The starting design was a nanobody (VHH) of 126 residues, modelled against an L-rhamnose mutarotase from Lentisphaerota, on which it rested mainly through its CDR2 loop. Structures and outcomes alike were computed rather than measured, each effect being judged at the interface of a predicted complex.

Target sequence, possibly a single domain of the enzyme: MIRKAFYMEIQPGRIAEYTRVHNPIPEELAAIIKRHGVHNYSIFHHPGTNAMFGYMEIESEEEFAKIGSYECCHKWWKQMTENLVCAAPGADKAKEEEMNEVFHLD

Starting nanobody sequence: QVQLVESGGGLVQAGGSLRLSCAASGRTSSKLSIGWFRQAPGKEREIVGAIRHFWGYIYYADSVRGRVTISRDYAQNTVYLQMNSLKPEDTAVYYCAARTDGGYFDPTDEDNYAYWGQGTQVTVSS

A model of the two together, with the target as the first chain:
């Protein structure tokens, strides 16, 4: 499996709502993510800086890239712009920055 | 080191459809993101839509939302722009542009794309 990590930022005062809507995420969204081979998906919040870190493992890049074709996913990502920092006003999805792996231990 | 070739442009009547293709070759990667831009005569180049490698996130500009669809064929390393219900205002040269790393997440900013095709003309007659 391929390890993926990414960085986001939570807007001040939004972590409680962000947490609430992820526990649980909508069933259709969860089903799409699992169907396309995403495993061990966690999002971590650093309280001191409001940094957010996502970690997941994917079966393939091609299957992972199919998730972005679903309207369910686009509606979810648009909703998250109310909680997460965006790159520009009116964005349809919050800023996400892919991270490089610098160490791995089995 | 990435080469991009657009195709599928041409003349079409208003209300018609076209499918543009962006074929990528050279030193491509699994992190390839493709943006479609267009430039009408006398206008600044503008985003039409993009597909990012991460999640396969698809962005559409408001001016074309509901009328265009972006799709990707991994086996052919090609991204398609399907345009429906074409209007004379869609007349432009259409360019595909590529980004090969997982950097900044704004697909609308031309400066995020390092490689550009030469463009294909789309002309919509009334």
């Amino acid at each position: 499996m391929i390890r993926k990590a990414f960085y986001m930022e939570i807007q001040p005062g939004r972590i409680a709502e962000y947490t609430r809507v992820h526990n649980p995420i909508p069933e259709e969204l969860a089903a799409i993510i699992k169907r396309h081979g995403v495993h061990n998906y966690s999002i971590f919040h650093h309280p001191g800086t409001n940094a957010m870190f996502g970690y997941m493992e994917i079966e393939s890049e091609e299957e992972f890239a199919k998730i972005g074709s679903y309207e369910c996913c686009h509606k979810w990502w648009k909703q998250m712009t109310e909680n997460l920092v965006c790159a520009a006003p009116g964005a349809d999805k919050a800023k996400e920055e892919e991270m490089n792996e610098v160490f791995h231990l089995d | 080191q990435v080469q991009l070739v657009e195709s599928g442009g041409g003349l079409v009547q208003a209300g018609g459809s076209l499918r543009l293709s962006c074929a990528a070759s050279g030193r491509t990667s699994s992190k390839l993101s493709i943006g479609w831009f267009r430039q009408a005569p006398g206008k600044e180049r503008e985003i039409v839509g993009a597909i990012r490698h991460f999640w396969g996130y698809i962005y559409y500009a408001d001016s074309v939302r509901g009328r265009v669809t972006i799709s990707r064929d991994y086996a052919q390393n090609t991204v398609y722009l399907q345009m429906n219900s074409l209007k004379p205002e869609d007349t432009a040269v259409y360019y595909c542009a590529a980004r090969t790393d997982g950097g900044y997440f704004d697909p609308t900013d031309e400066d995020n794309y390092a490689y550009w095709g030469q463009g294909t003309q789309v002309t919509v007659s009334s």

Residues are numbered sequentially along each chain, not by an antibody scheme. In CDR2, F54 lay against the target's F6, M56, F64 and E98. Beside it, W55 packed among the target's Y41, M56, F64, I67 and W77, and formed hydrogen bonds to E96 and, backbone to backbone, to G68. The binder's H53 hydrogen-bonded to target E98, its Y57 rested on target H74, W77 and K93, and its I58 on target G68 and S69. Outside this loop, framework Y74 met the target's E62 and A65, and Y104 of CDR3 met the target's A87 and K95.

The first variant, Y104D+P107Y in CDR3, raised computed binding over the start. The aspartate gave up the tyrosine's contact with target A87 but stayed against K95, and it added packing on target E96 and a hydrogen bond to its backbone. The binder's R52 also bonded to that backbone. A small acidic residue plausibly suited this lysine-bearing loop, while position 107 had no steady contact before or after, but neither replacement was tested alone. Both were carried forward as the running best.

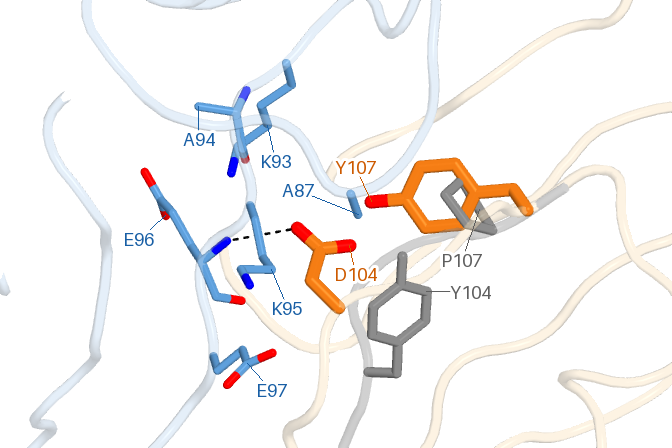
Y104D+P107Y near target A87, K93, K95 and E96, with old side chains gray, new ones orange and target residues blue. These views use one predicted model apiece and draw its polar contacts as dashes; the text goes by what most predictions agree on, which may be fewer bonds.

With G56Y in CDR2, computed binding fell sharply. The glycine had only grazed the target's helical A65 and G68. The tyrosine packed on A65, but the binder's F54 lost target M56 and E96, and its Y57 lost target H74. A large side chain this close to the helix probably displaced the loop, at a cost that new contacts with target D92 and K93 did not repay.

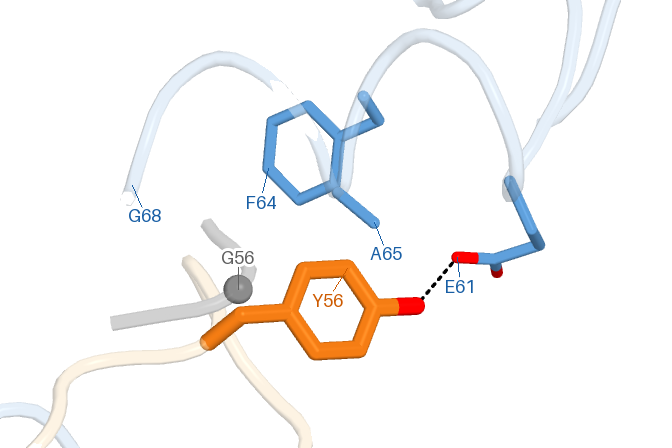
G56Y beside target E61, F64, A65 and G68.

Y57A left computed binding about where it was. Alanine still reached the target's W77 and K93, though not H74, and the binder's Y59 picked up target D92. The aromatic ring at 57 therefore seemed dispensable, but removing it offered no advantage and the tyrosine stayed.

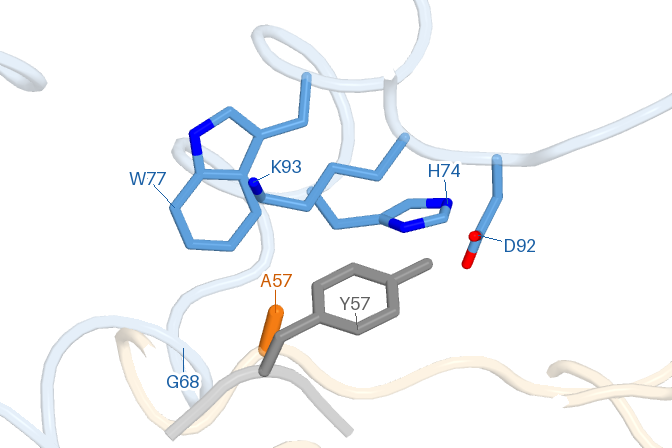
Y57A with target H74, W77, D92 and K93.

The predicted effect of F54L+D104Y was negative. Leucine kept the target's F6, F64 and E96 but no longer reached K4, M56 or E98. The restored tyrosine at 104 lay on target A87, K95 and E97, without the hydrogen bond to the E96 backbone. Either loss could have contributed, and the pair was dropped.

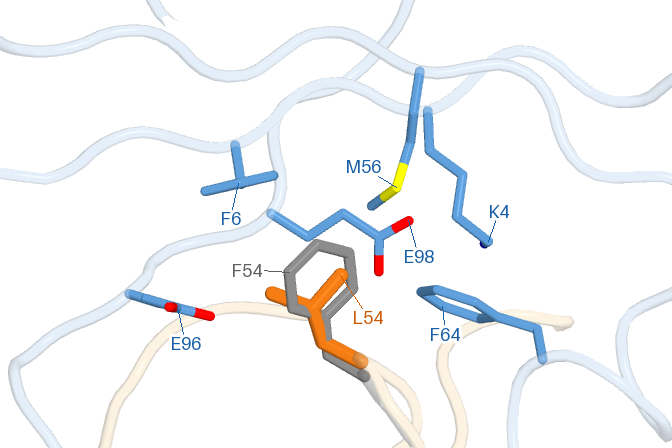
F54L among target K4, F6, M56, F64, E96 and E98.

F54L+T108R made no appreciable difference to computed binding. Leucine again covered less of the target than phenylalanine, though the binder's W55 now reached target F6. In CDR3, where threonine had made no steady contact, the longer arginine hydrogen-bonded to the backbone of target P89. The leucine may have been harmless, or its cost offset by the arginine; the running best was unchanged.

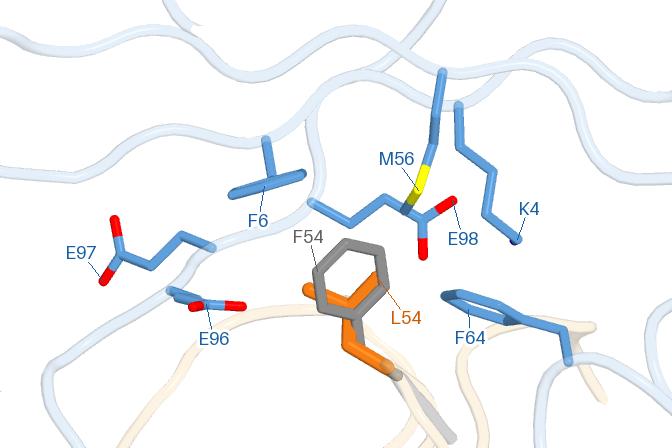
F54L with target F6, M56, F64, E96, E97 and E98.

G56R+I58V sent computed binding far down, and the nanobody could no longer be placed with confidence. Both original residues had touched the target only lightly, near G68. With no reliable new contacts to read, crowding by the arginine was a reasonable guess, given the result for tyrosine at 56, although the valine could not be cleared.

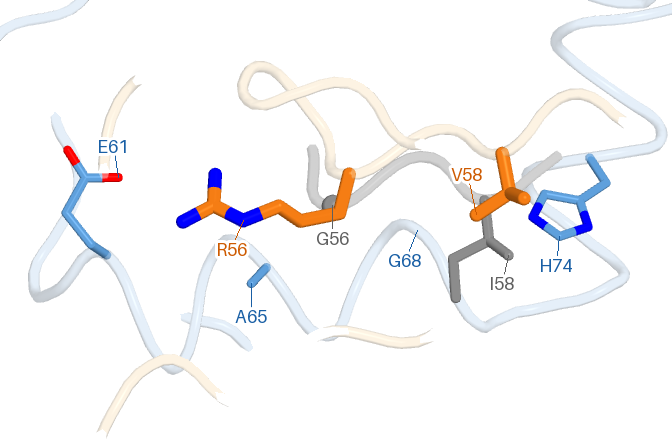
G56R+I58V near target E61, A65, G68 and H74.

Computed binding went down with F54S. Serine formed a hydrogen bond to target E96 but surrendered the ring's packing, including that on F6, M56 and F64. The binder's K31 and G102 also lost their hold on the target around E98. A small polar group apparently could not substitute for a side chain covering this hydrophobic patch.

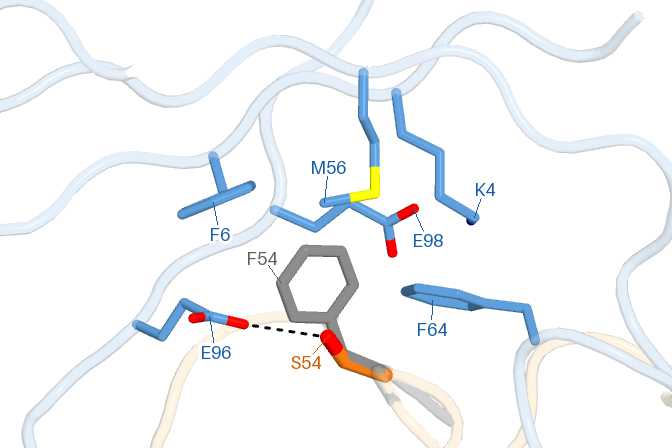
F54S among target K4, F6, M56, F64, E96 and E98.

For H53Y+I58L, the predicted effect was neutral. Tyrosine kept the histidine's hydrogen bond to target E98, packed against that residue and bonded to K4 as well, while leucine settled on target S69. Meanwhile the binder's F54 and D104 lost contact with target E96. Gains and losses may have cancelled, and the variant was not adopted.

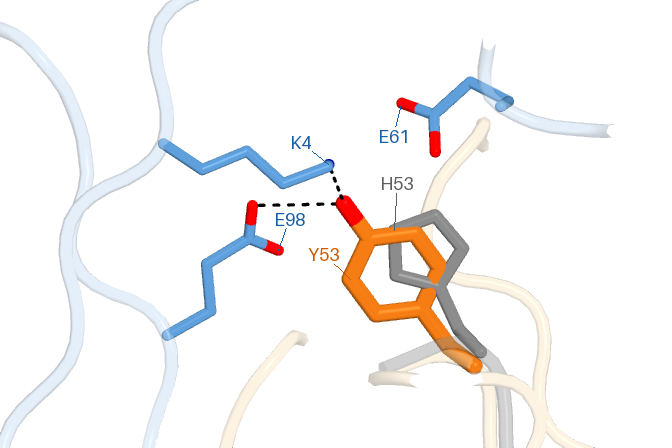
H53Y with target K4, E61 and E98.

W55M+Y57R had a strongly negative predicted effect and yielded no trustworthy pose. It removed both the tryptophan lodged among the target's Y41, M56, F64, I67 and W77 and the tyrosine lying on target H74, W77 and K93. Since position 57 had tolerated alanine, loss of the tryptophan was the likelier cause, though an arginine near target K93 might have added repulsion.

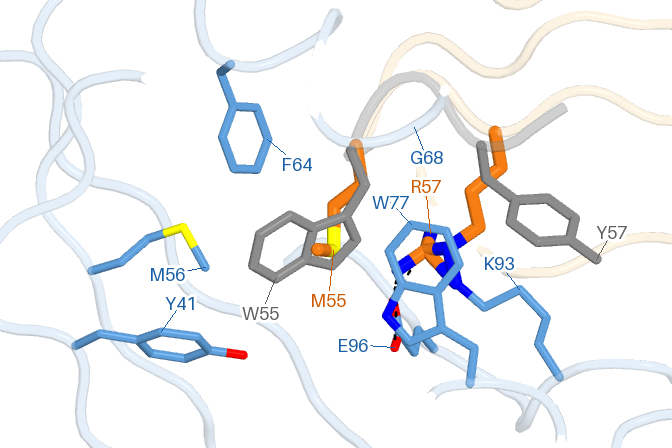
W55M+Y57R with target Y41, M56, F64, W77, K93 and E96.

H53K+D104L lowered computed binding. The lysine turned the hydrogen bond with target E98 into a salt bridge, but brought a positive charge close to target K4. Leucine at 104 packed on target K95 and E97 without bonding to the E96 backbone, and the binder's K31 lost target E98 and N100. The salt bridge seemed insufficient against these changes, whose separate costs were unknown.

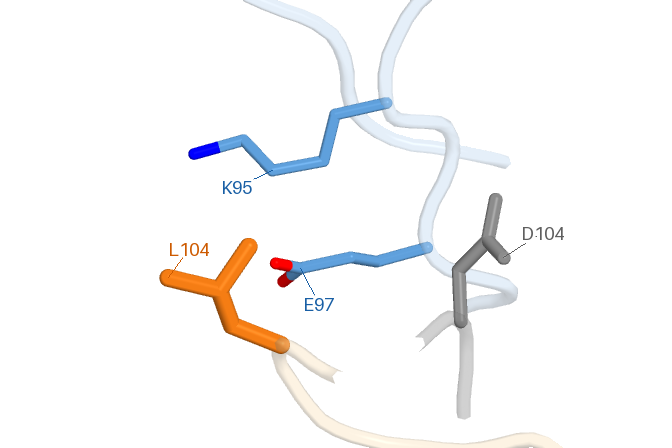
D104L with target K95 and E97, the old binder laid onto the new pose.

Y57W+F105R also moved computed binding down. Tryptophan preserved the tyrosine's packing on target H74, W77 and K93 and added a hydrogen bond to H74, while position 105 of CDR3 merely brushed target A87 with either side chain. These local contacts did not explain the decline. Losses elsewhere may have mattered, as the binder's K31, F54 and D106 parted from target N100, E96 and A88, respectively.

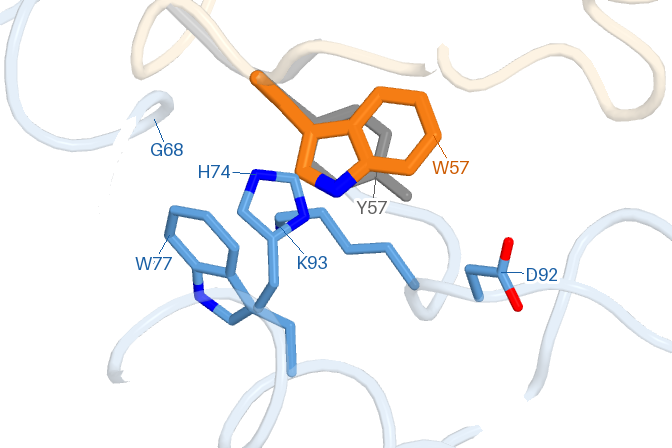
Y57W with target H74, W77, D92 and K93.

W55L alone produced a steep drop in computed binding and left the pose uncertain. Leucine is hydrophobic, but it lacks both the broad ring that had spanned the target's Y41, M56, F64, I67 and W77 and a side-chain donor for the hydrogen bond to E96. Together with the methionine variant, this suggested that the pocket needed the tryptophan's size and shape, and perhaps its ring NH.

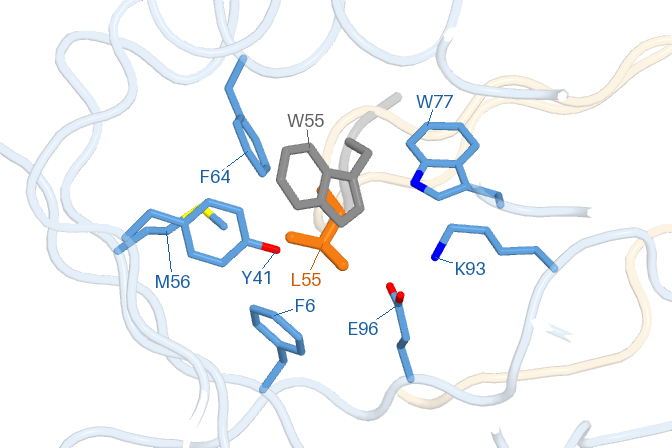
W55L among target F6, Y41, M56, F64, W77 and E96.

Computed binding held roughly level with Y57S+D104F, which was not kept. Serine, like alanine, retained target W77 and K93 while the binder's Y59 reached D92. Phenylalanine at 104 exchanged the hydrogen bond to the target's E96 backbone for packing on A87 and E97, and stayed on K95. The aspartate was thus not indispensable, at least alongside a small residue at 57.

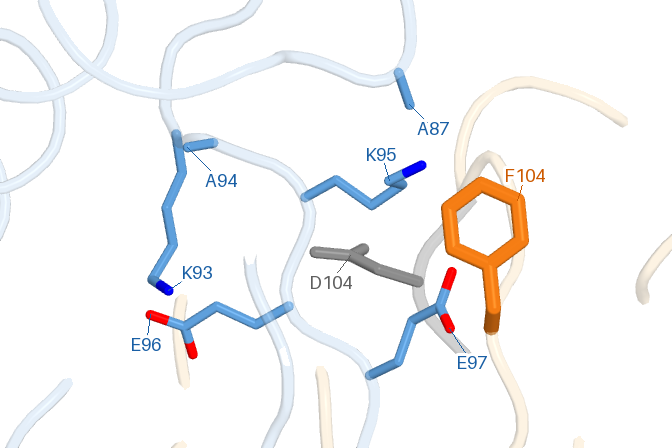
D104F with target A87, K93, K95, E96 and E97.

The predicted effect of R52K+G56S, both in CDR2, was large and negative. Arginine had hydrogen-bonded to the backbone of target E96 despite lying near the positive K93, whereas lysine made no steady contact. Serine pressed on target A65, and the binder's F54 lost target M56, both as seen with G56Y. Even a small side chain at 56 may therefore have shifted the loop, though its share could not be separated from the lysine's.

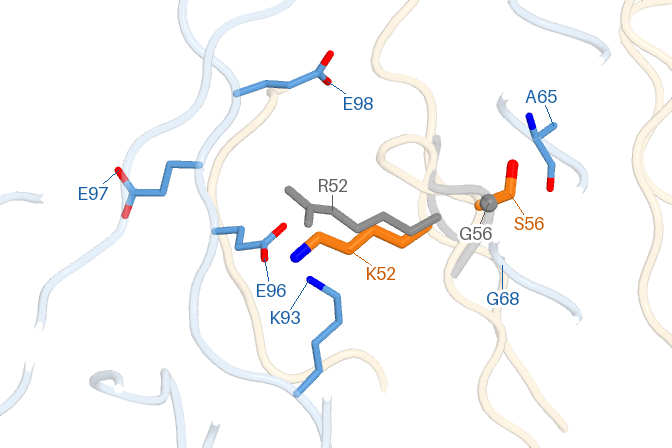
R52K+G56S near target A65, G68, K93, E96 and E98.

Under K31F+D104H, computed binding went down heavily, and no dependable pose emerged. K31, in CDR1, had packed on target E98 and hydrogen-bonded to N100, while D104 had held target K95 and E96. Phenylalanine offers neither charge nor a side-chain hydrogen bond to this polar stretch. However, the K31 contacts had also vanished in the neutral Y57A variant, so their loss alone did not account for the result.

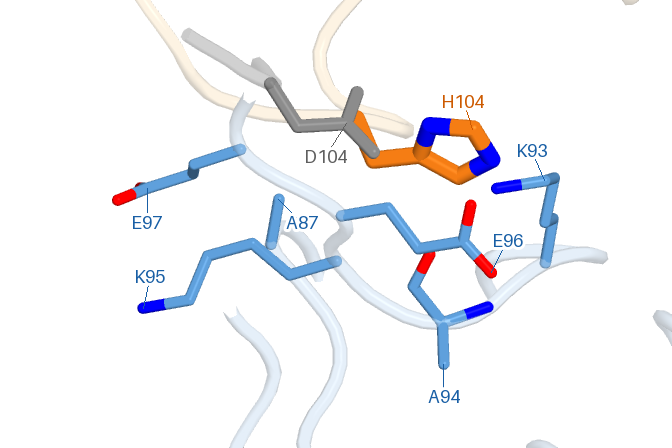
D104H near target K93, K95, E96 and E97, the variant laid onto the earlier design's pose.

I58L+T108R had a positive predicted effect. Where isoleucine had only skimmed target G68 and H74, leucine packed on S69, and arginine again reached the backbone of target P89, which threonine had not. Each replacement had appeared earlier in a neutral pair, but here they added their contacts with none lost elsewhere, which plausibly explained the gain. Both entered the running best.

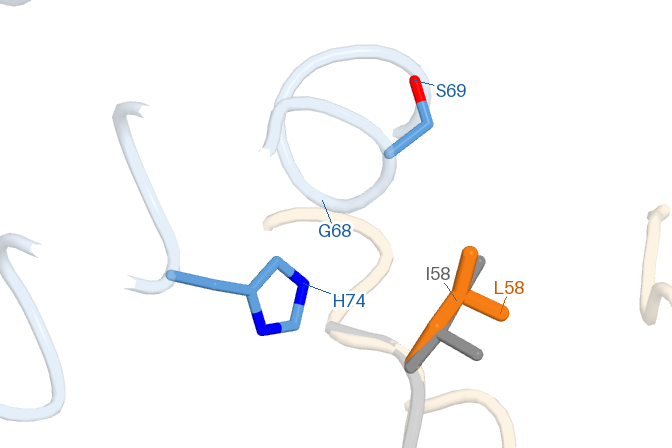
I58L with target G68, S69 and H74.

On this new background, F54L by itself left computed binding essentially unchanged. Leucine kept the target's F6, F64, E96 and E98 and lost only K4, while the binder's W55 extended to target F6 and its H53 packed on E98. Set against the result for serine, this suggested that position 54 needed hydrophobic bulk more than aromaticity. Phenylalanine was retained.

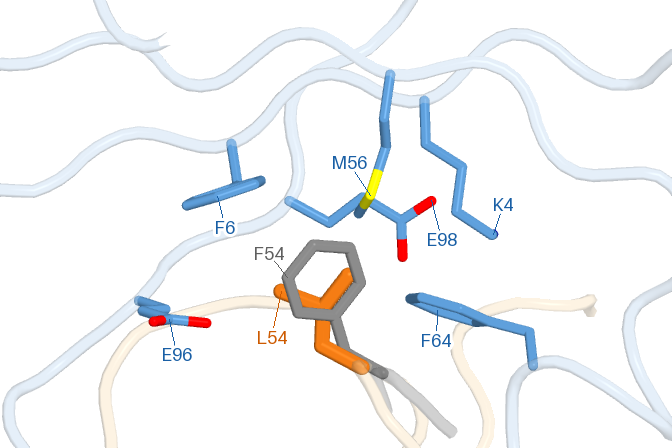
F54L beside target K4, F6, F64, E96 and E98.

Computed binding went up with H53N. In the running best, the histidine had hydrogen-bonded to target K4 and E61 and packed on E61, whereas asparagine made only glancing contact with target F64 and A65. The contacts did not explain the gain, although a smaller, neutral residue may have let the loop sit more easily beside these charged groups. The replacement was carried forward.

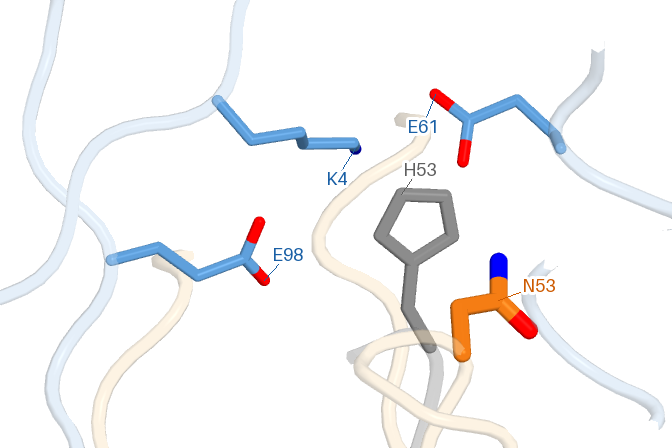
H53N with target K4, E61 and E98.

F54W+Y107V brought a large fall in computed binding. Tryptophan kept all of the phenylalanine's packing and added a hydrogen bond to target E96, while valine lost the tyrosine's faint touch on target K93. Around them, the binder's K31 and G102 lost target E98, R52 lost the E96 backbone, and K31 came close to the like-charged K4 of the target. The larger ring may have pushed this edge apart, but a supporting role for Y107 could not be excluded.

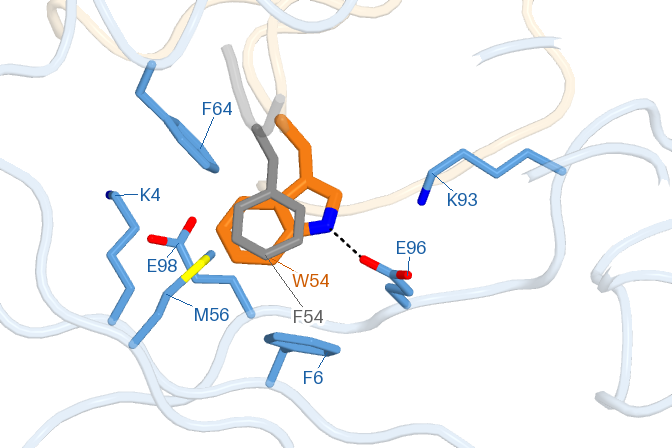
F54W with target K4, F6, M56, F64, E96 and E98.

The best design overall was therefore the one reached with H53N, carrying H53N+I58L+Y104D+P107Y+T108R relative to the start. Its computed binding was far higher than that of the starting design, and its interface was predicted with confidence.

Final nanobody sequence: QVQLVESGGGLVQAGGSLRLSCAASGRTSSKLSIGWFRQAPGKEREIVGAIRNFWGYLYYADSVRGRVTISRDYAQNTVYLQMNSLKPEDTAVYYCAARTDGGDFDYRDEDNYAYWGQGTQVTVSS

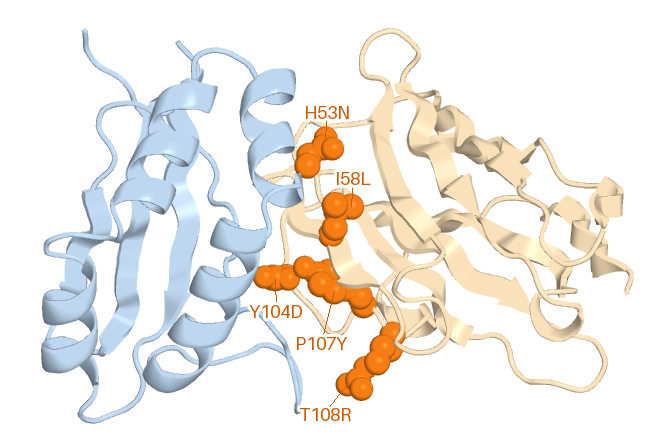
The whole final complex, with the target pale blue, the binder pale orange and side chains that differ from the start as orange spheres.

Against this target, the predictions favored a hydrophobic CDR2 core: tryptophan at 55 in the pocket of target Y41, M56, F64, I67 and W77, phenylalanine or leucine at 54 over target F6 and F64, and glycine at 56 against the helix. They preferred asparagine to histidine at 53, and accepted small residues as well as tyrosine at 57.

Around that core, they favored polar contacts with the target's loop backbone: R52 and D104 to E96, G102 to E98, and R108 to P89. In the final model, D104 also formed a salt bridge with target K93, and K31 lay on target E98. The support for D104 came with Y107, and that for R108 with L58, so these are best kept as pairs. The changes to avoid were a smaller residue at 55, any of the side chains tried at 56, serine at 54 and, less certainly, tryptophan at 54. An added hydrogen bond or salt bridge was no guarantee of better predicted binding, especially when neighboring contacts gave way.